The target was the flagellar protein FliS from Clostridiaceae.

Target sequence: MESGNNIKNAEYIDKIDIVQKYIEKAWKSFILCEFDSGMKYFGNIMAGLDEIITCIANINNKLKLNININYMLEILQKLEKSITIKDYVYSADLLKYEIDPILRKWKELLA

Starting minibinder: NSSGELSEEEEEERQRRINEKAEEIIFFIFKAFAEGDEELARKFNKVMAMAEEEGFNLAQTVAKLREEFAQ

Modelled complex:
């Protein structure tokens, strides 16, 4: 049971690594005012986050890890509002300084 | 004691609600992106037209949006 979960965890750690790479690219793009590129990276980030959150919720339940997924959802609601008003610098900062640290913590729990 | 003693059924339902909330938020993020970019709007509208024809399903719609926006 634990060994099978470790193989699955490595796959999810790789997915998190990919999203973190795109977060860094999006943040750099918006700081450099390269908004077209930044918008594409947001798309990749959202696609990856959907998979990761679904995975973490399942693992959290089965392994009793006490991960606070609702905290991530609150930040995603802030992100949605920031995108709606087209405050893309704030959107990028939410990704880099709030979402990325949560992803790092989730990777540590999966390791 | 009282904390942490949810039945399997109760925990599965809690997990389903978390997943649904996450997908709803992500759907509205895709919608917000579509309002800011013509190319993304085209992709969003393409997926929504398919969802309207097939019967709207949030999880399926978000999965299609992931594929379209990742291109």
């Amino acid at each position: 049971m634990e060994s099978g979960n470790n193989i699955k965890n490595a796959e999810y750690i790789d997915k998190i690594d990919i999203v973190q790479k795109y977060i860094e690219k999006a943040w750099k793009s918006f700081i450099l005012c390269e908004f077209d590129s930044g918008m594409k990276y947001f798309g990749n980030i959202m696609a990856g986050l959907d998979e990761i959150i679904t995975c973490i919720a399942n693992i959290n339940n089965k392994l009793k890890l006490n991960i606070n997924i609702n905290y991530m959802l609150e930040i995603l609601q802030k992100l949605e509002k920031s995108i709606t008003i087209k405050d893309y610098v704030y959107s990028a900062d939410l990704l880099k300084y709030e979402i990325d640290p949560i992803l790092r913590k989730w990777k540590e729990l999966l390791a | 004691n009282s904390s942490g003693e949810l039945s399997e059924e109760e925990e599965e339902e809690r997990q389903r609600r978390i997943n649904e909330k996450a997908e709803e938020i992500i759907f509205f993020i895709f919608k917000a992106f579509a309002e800011g970019d013509e190319e993304l709007a085209r992709k969003f509208n393409k997926v929504m037209a398919m969802a309207e024809e097939e019967g709207f399903n949030l999880a399926q719609t978000v999965a299609k949006l992931r594929e379209e926006f990742a291109q």

All structures and outcomes here came from computation, not from experiment.

## Candidate 1: Positions 22 and 28

The short version for alanine 22 to arginine with phenylalanine 28 to alanine: much better predicted binding. On the binder's first helix, Ala22 had only grazed the target's Ile53 and Leu73. Arg22 lay against both, formed a salt bridge with Asp50 and hydrogen-bonded to Thr54. Ala28 still touched the target's Glu80. Arginine's greasy stem and charged tip plausibly suited this mixed surface, though neither edit was tested alone. This design became the incumbent, the base for further edits.

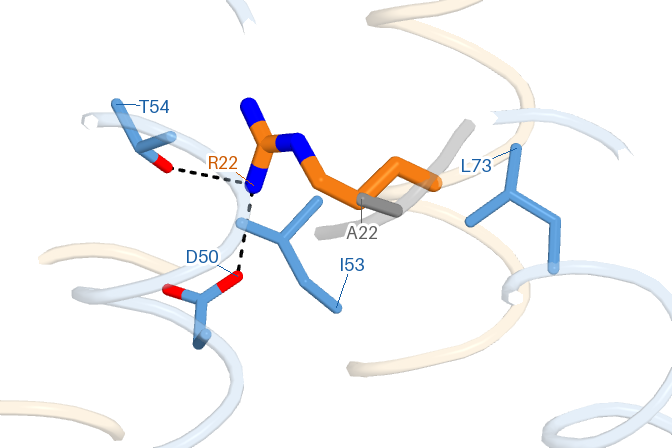
Alanine 22 to arginine, with the old side chain gray, the new one orange, and the target's Asp50, Ile53, Thr54 and Leu73 blue. Throughout, dashed lines are the polar contacts of just the one model drawn; some don't hold up in repeat predictions, and the text doesn't count them.

## Candidate 2: Positions 33 and 37

Phenylalanine 33 to tyrosine with aspartate 37 to leucine appeared highly detrimental to predicted binding. Tyr33 kept the target's Phe42 and Ile83 but traded Met46 for Met39, which Leu37 also contacted from the binder's loop. A hydroxyl may have been unwelcome in this hydrophobic patch, but either edit could have been responsible.

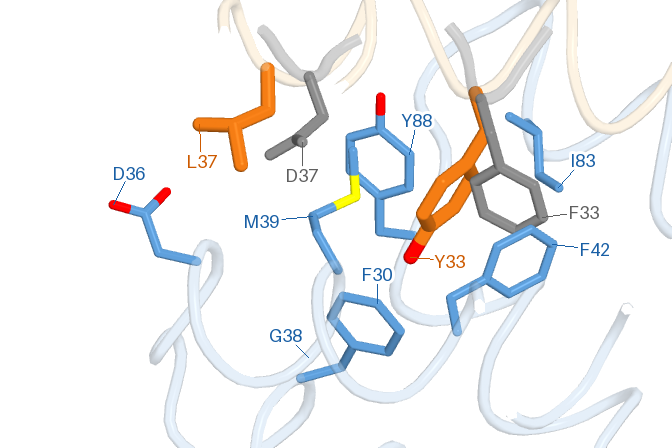
Phenylalanine 33 to tyrosine and aspartate 37 to leucine, near the target's Met39, Phe42 and Ile83.

## Candidate 3: Positions 26 and 37

Should isoleucine 26 be changed to glutamate and aspartate 37 to glutamine, the prediction ran, recognition of FliS would deteriorate sharply. No reliable bound arrangement emerged. Ile26 had rested against the target's Asp50, so repulsion between two acidic side chains was a plausible cause.

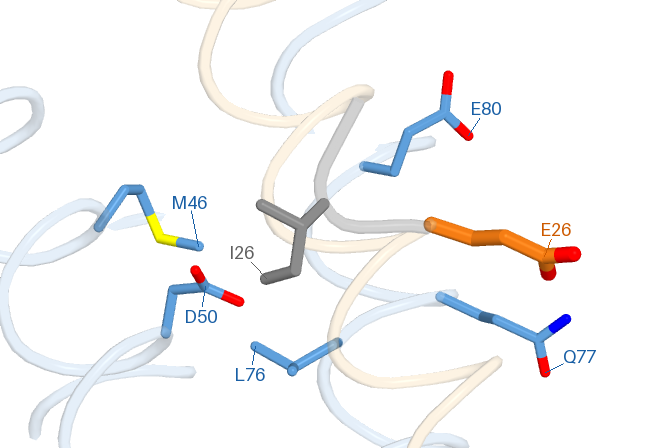
Isoleucine 26 to glutamate, overlaid on the incumbent's pose beside the target's Met46 and Asp50.

## Candidate 4: Position 26

With isoleucine 26 to methionine introduced into the binder, binding was predicted to improve. Met26 kept the contact with the target's Asp50 and also reached Met46. Its longer, unbranched side chain probably settled more easily onto that hydrophobic surface. This became the incumbent.

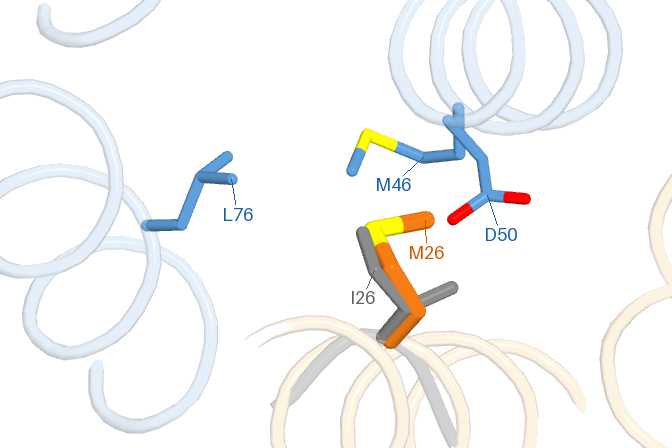
Isoleucine 26 to methionine, with the target's Met46, Asp50 and Leu76.

## Candidate 5: Positions 30 and 71

For phenylalanine 30 to leucine with glutamine 71 to isoleucine, the computed verdict was severe impairment. Phe30 had leaned on the target's Met46, whereas Leu30 found no consistent partner, and the binder's Phe33 lost Met46 too. At the binder's tail, Ile71 reached the target's Gly43, evidently too little to compensate.

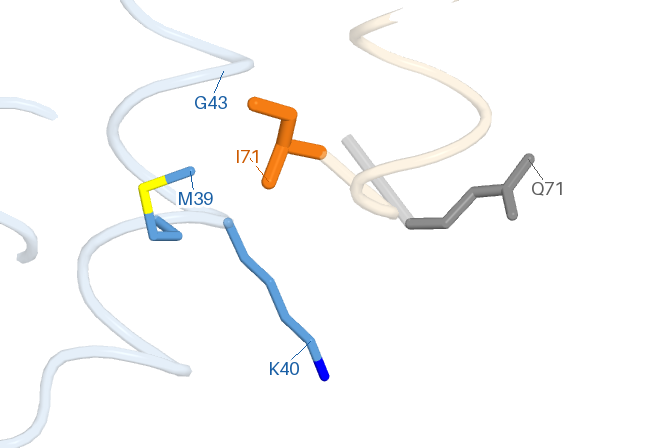
Glutamine 71 to isoleucine near the target's Met39, Lys40 and Gly43, with the old binder overlaid on the new pose.

## Candidate 6: Position 30

A note on phenylalanine 30 to isoleucine: it greatly weakened predicted affinity. Like leucine, isoleucine failed to hold the target's Met46, and the binder's Phe69 and Ala70 lost contacts as well. Hydrophobicity alone seemed insufficient here without the ring's reach and broad face.

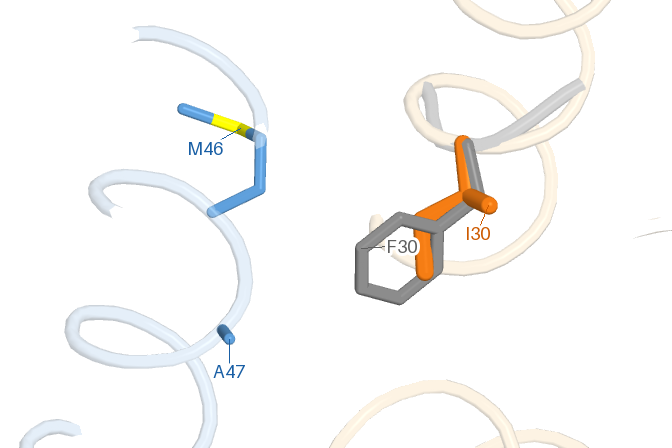
Phenylalanine 30 to isoleucine, with the target's Met46 and Ala47.

## Candidate 7: Position 36

Glycine 36 to tyrosine appeared detrimental to modelled binding. At the end of the binder's first helix, Gly36 had skimmed the target's Met39, Lys86 and Tyr88. Tyr36 made fuller contact with Met39 and Tyr88, which did not explain the decline. Perhaps this helix end accommodated a large ring poorly.

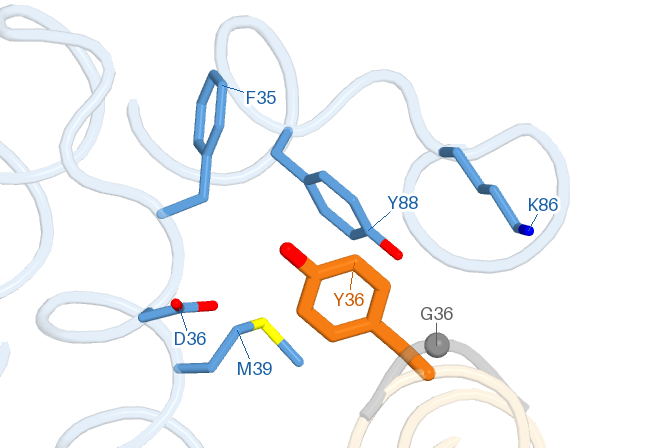
Glycine 36 to tyrosine, with the target's Met39, Lys86 and Tyr88.

## Candidate 8: Positions 21 and 36

Were lysine 21 changed to arginine and glycine 36 to alanine, recognition was expected to continue essentially unaltered. Arg21 stayed on the target's Leu73 and added hydrogen bonds to Asn70 and Gln77, while Ala36 met its Tyr88. The binder's Ala70 lost a backbone hydrogen bond to the target's Asn44, possibly offsetting those gains. Neither edit was kept.

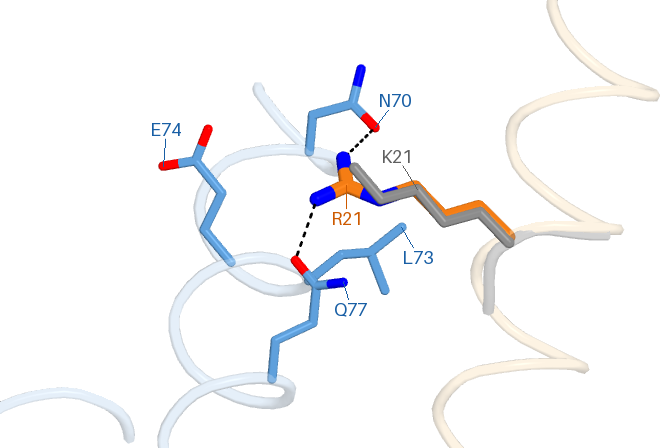
Lysine 21 to arginine, with the target's Asn70, Leu73 and Gln77.

## Candidate 9: Positions 18 and 32

With isoleucine 18 to tyrosine and alanine 32 to tyrosine introduced, binding was predicted to weaken drastically. Ile18 and Ala32 had sat against the target's Ile69 and Ile83, respectively, but this candidate could not be placed with confidence. One or both rings may have kept the first helix from seating.

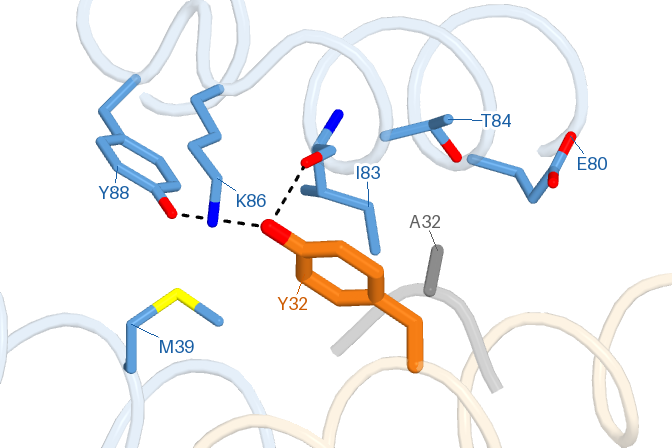
Alanine 32 to tyrosine, with the target's Glu80, Ile83 and Thr84.

## Candidate 10: Position 32

For alanine 32 to leucine, the predicted verdict was impairment. Leu32 retained the target's Ile83 and added Glu80, but the binder's Ile29 and Asp37 came away from the target's Leu76 and Met39. Extra bulk seemed to act as a wedge where alanine had allowed a close fit.

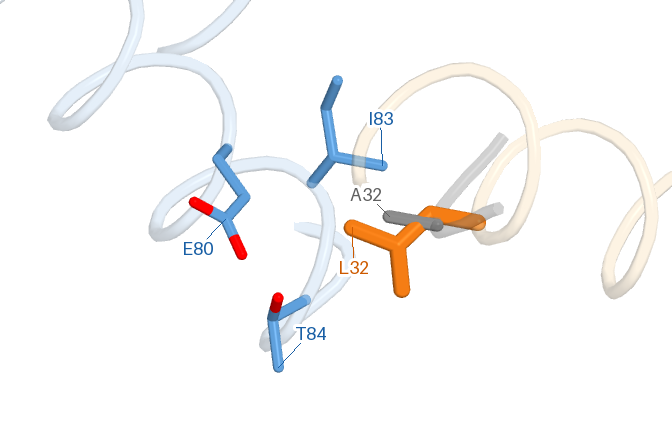
Alanine 32 to leucine, with the target's Glu80, Ile83 and Thr84.

## Candidate 11: Positions 29 and 66

The short version for isoleucine 29 to methionine with arginine 66 to proline: much worse computed binding. Met29 spread onto the target's Phe42, Leu79 and Ile83 but left Leu76. Pro66 gave up arginine's salt bridge to the target's Asp50 and touched only Ala47. Proline could also have distorted the binder's third helix, though the two effects were not separated.

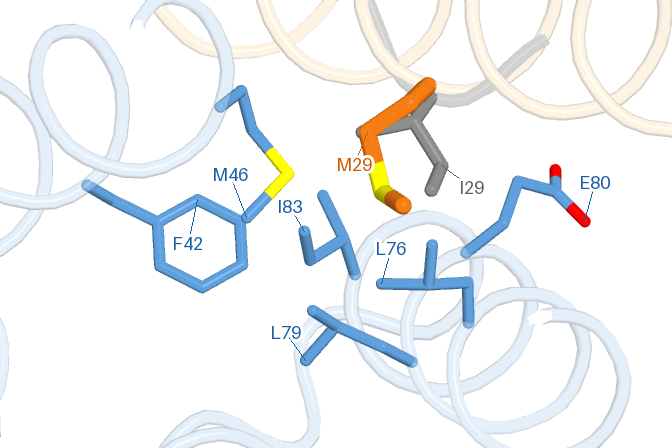
Isoleucine 29 to methionine, with the target's Phe42, Met46, Leu76, Leu79 and Ile83.

## Candidate 12: Position 11

Glutamate 11 to lysine appeared inconsequential for predicted binding. Early in the first helix, Glu11 had only brushed the target's Asn61. Lys11 put a positive charge near the target's Lys64, but water probably softened the repulsion at this edge of the interface. The incumbent stayed.

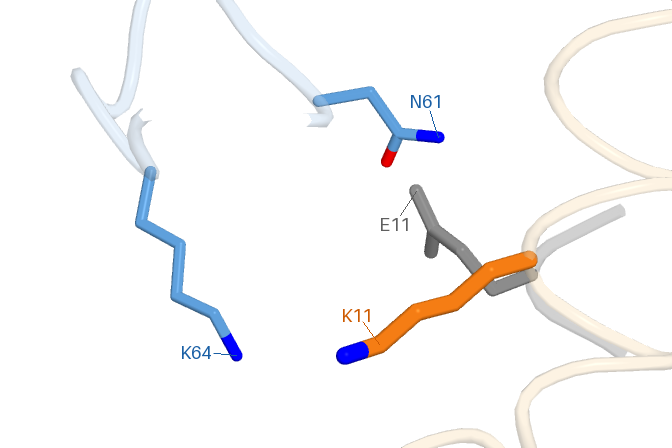
Glutamate 11 to lysine, with the target's Asn61 and Lys64.

## Candidate 13: Position 29

Should isoleucine 29 be changed to valine, the forecast said, recognition would deteriorate steeply. Val29 still touched the target's Met46 and Glu80 but no longer reached Leu76. Valine is just one carbon smaller, suggesting that even a small gap in this central hydrophobic packing was costly.

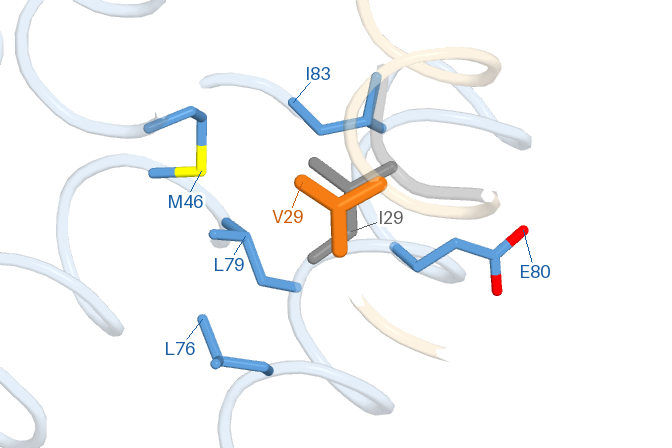
Isoleucine 29 to valine, with the target's Met46, Leu76 and Glu80.

## Candidate 14: Position 18

With isoleucine 18 to tyrosine introduced alone, binding was expected to weaken. Tyr18 kept the target's Ile69, hydrogen-bonded to its backbone and added Ile53, Ala57 and Leu73, so the contacts offered no explanation. The decline was milder than in candidate 9, implying that Tyr32 had added to the damage there.

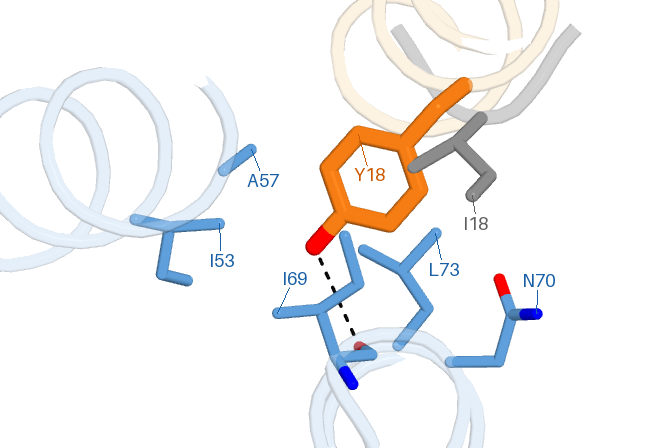
Isoleucine 18 to tyrosine, with the target's Ile53, Ala57, Ile69 and Leu73.

## Candidate 15: Positions 15 and 40

For glutamine 15 to leucine with leucine 40 to histidine, the computed verdict was improvement. Leu15 kept the target's Asn61 and added a hydrophobic contact with Ala57. On the binder's second helix, His40 stayed against the target's Met39 and hydrogen-bonded to its backbone, something a leucine side chain cannot do.

Elsewhere, the binder's Glu11 gained a salt bridge to the target's Lys64, and Arg66 a hydrogen bond to the target's Thr54, although the binder's Ala70 lost its backbone bond. Either edit might have driven the gain, and both passed into the new incumbent.

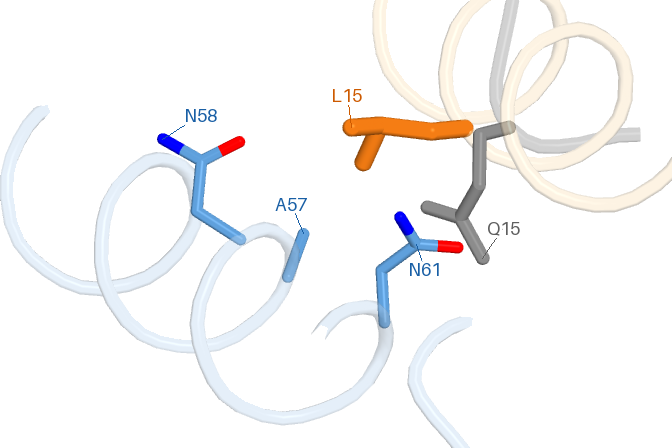
Glutamine 15 to leucine, with the target's Ala57, Asn58 and Asn61.

## Candidate 16: Positions 18 and 22

A note on isoleucine 18 to phenylalanine with arginine 22 to leucine: the pair weakened predicted affinity. Leu22 preserved packing with the target's Ile53 and Leu73 but surrendered the polar bonds to Asp50 and Thr54. Phe18 spread well beyond the target's Ile69, much as tyrosine had. The lost bonds, the ring or both could have been to blame.

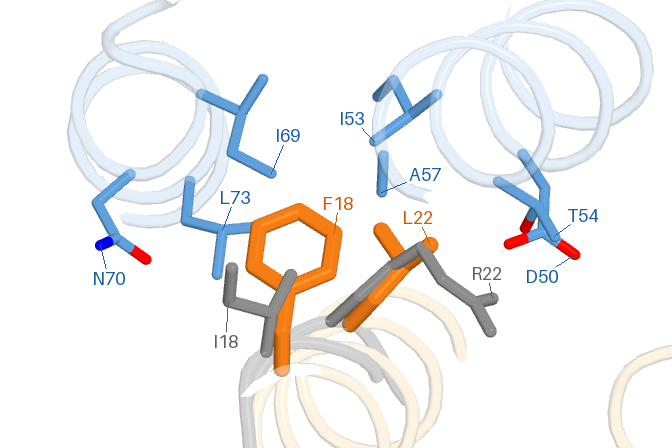
Arginine 22 to leucine and isoleucine 18 to phenylalanine, with the target's Asp50, Ile53, Thr54, Ile69 and Leu73.

## Candidate 17: Position 33

The short version for phenylalanine 33 to leucine: far worse predicted binding. Leu33 held the target's Met39, Phe42 and Ile83 but lost Met46. The binder shifted, and its Met26 also left Met46, while new contacts formed elsewhere. Phenylalanine's ring seemed to anchor the binder by spanning the whole patch.

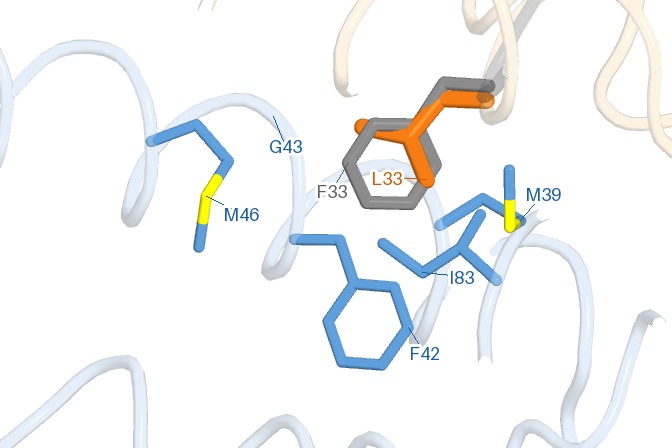
Phenylalanine 33 to leucine, with the target's Met39, Phe42, Met46 and Ile83.

## Candidate 18: Positions 15 and 40

Leucine 15 to phenylalanine with histidine 40 to phenylalanine appeared to make little difference to modelled binding. Phe15 added the target's Asn58, while Phe40 added its Gly43 but could not hydrogen-bond to the Met39 backbone. Broader packing may have balanced the lost bond. The incumbent kept Leu15 and His40.

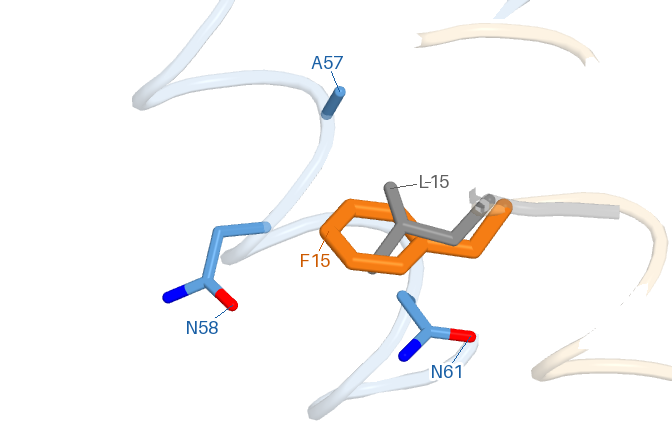
Leucine 15 to phenylalanine, with the target's Ala57, Asn58 and Asn61.

## Candidate 19: Positions 40 and 66

Were histidine 40 changed to isoleucine and arginine 66 to asparagine, recognition was predicted to deteriorate. Ile40 touched the target's Met39 without bonding to its backbone. The shorter, neutral Asn66 replaced the salt bridge to the target's Asp50 with a hydrogen bond and no longer reached Glu51 or Thr54. Either loss could have mattered.

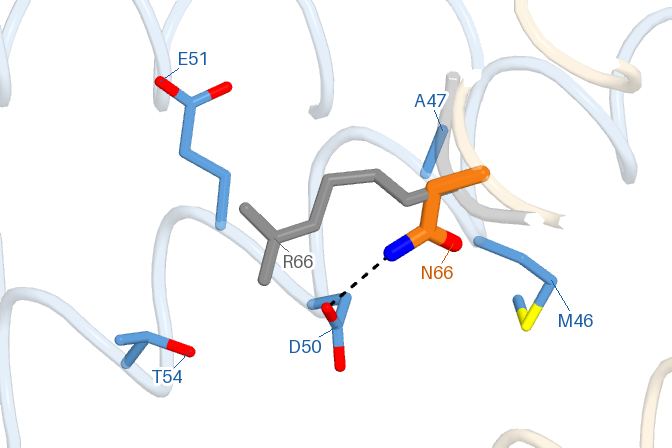
Arginine 66 to asparagine, with the target's Ala47, Asp50, Glu51 and Thr54.

## What FliS wanted from a binder

Candidate 15 was the best overall, with far better predicted binding than the start. It carried glutamine 15 to leucine, alanine 22 to arginine, isoleucine 26 to methionine, phenylalanine 28 to alanine and leucine 40 to histidine.

Final sequence: NSSGELSEEEEEERLRRINEKREEIMFAIFKAFAEGDEEHARKFNKVMAMAEEEGFNLAQTVAKLREEFAQ

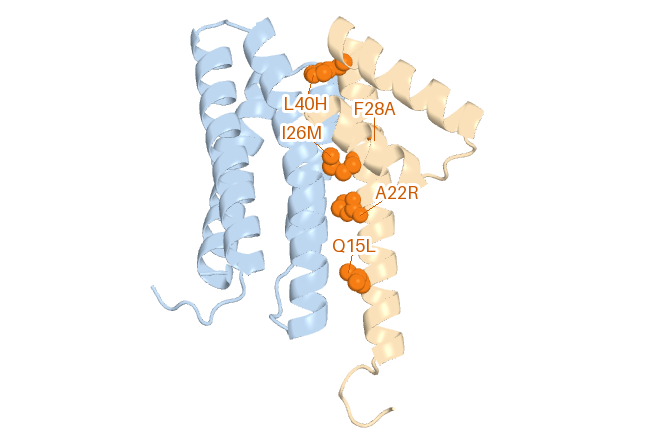
The final complex, with the target pale blue, the binder pale orange and side chains that differ from the start as orange spheres.

The predictions favored a closely fitted hydrophobic face on the binder's first helix, with Met26, Ile29, Phe30 and Phe33 gathered around the target's Met46. Position 26 preferred a long, flexible side chain, position 29 one that reached the target's Leu76, and positions 30 and 33 phenylalanine rings. Alongside them, position 32 did best small and position 18 as isoleucine.

Around that core, the favored designs met the target's acidic Asp50 with long, positive side chains at binder positions 22 and 66. Positions 15 and 40 were more permissive, doing about equally well with leucine and histidine or with two phenylalanines.

The predictions argued against shrinking the core side chains or adding large ones at 18, 32 or 36, even when that created new contacts. On the less direct evidence of paired edits, they also discouraged a negative charge at 26, a hydroxyl at 33 and giving up either arginine beside the target's Asp50.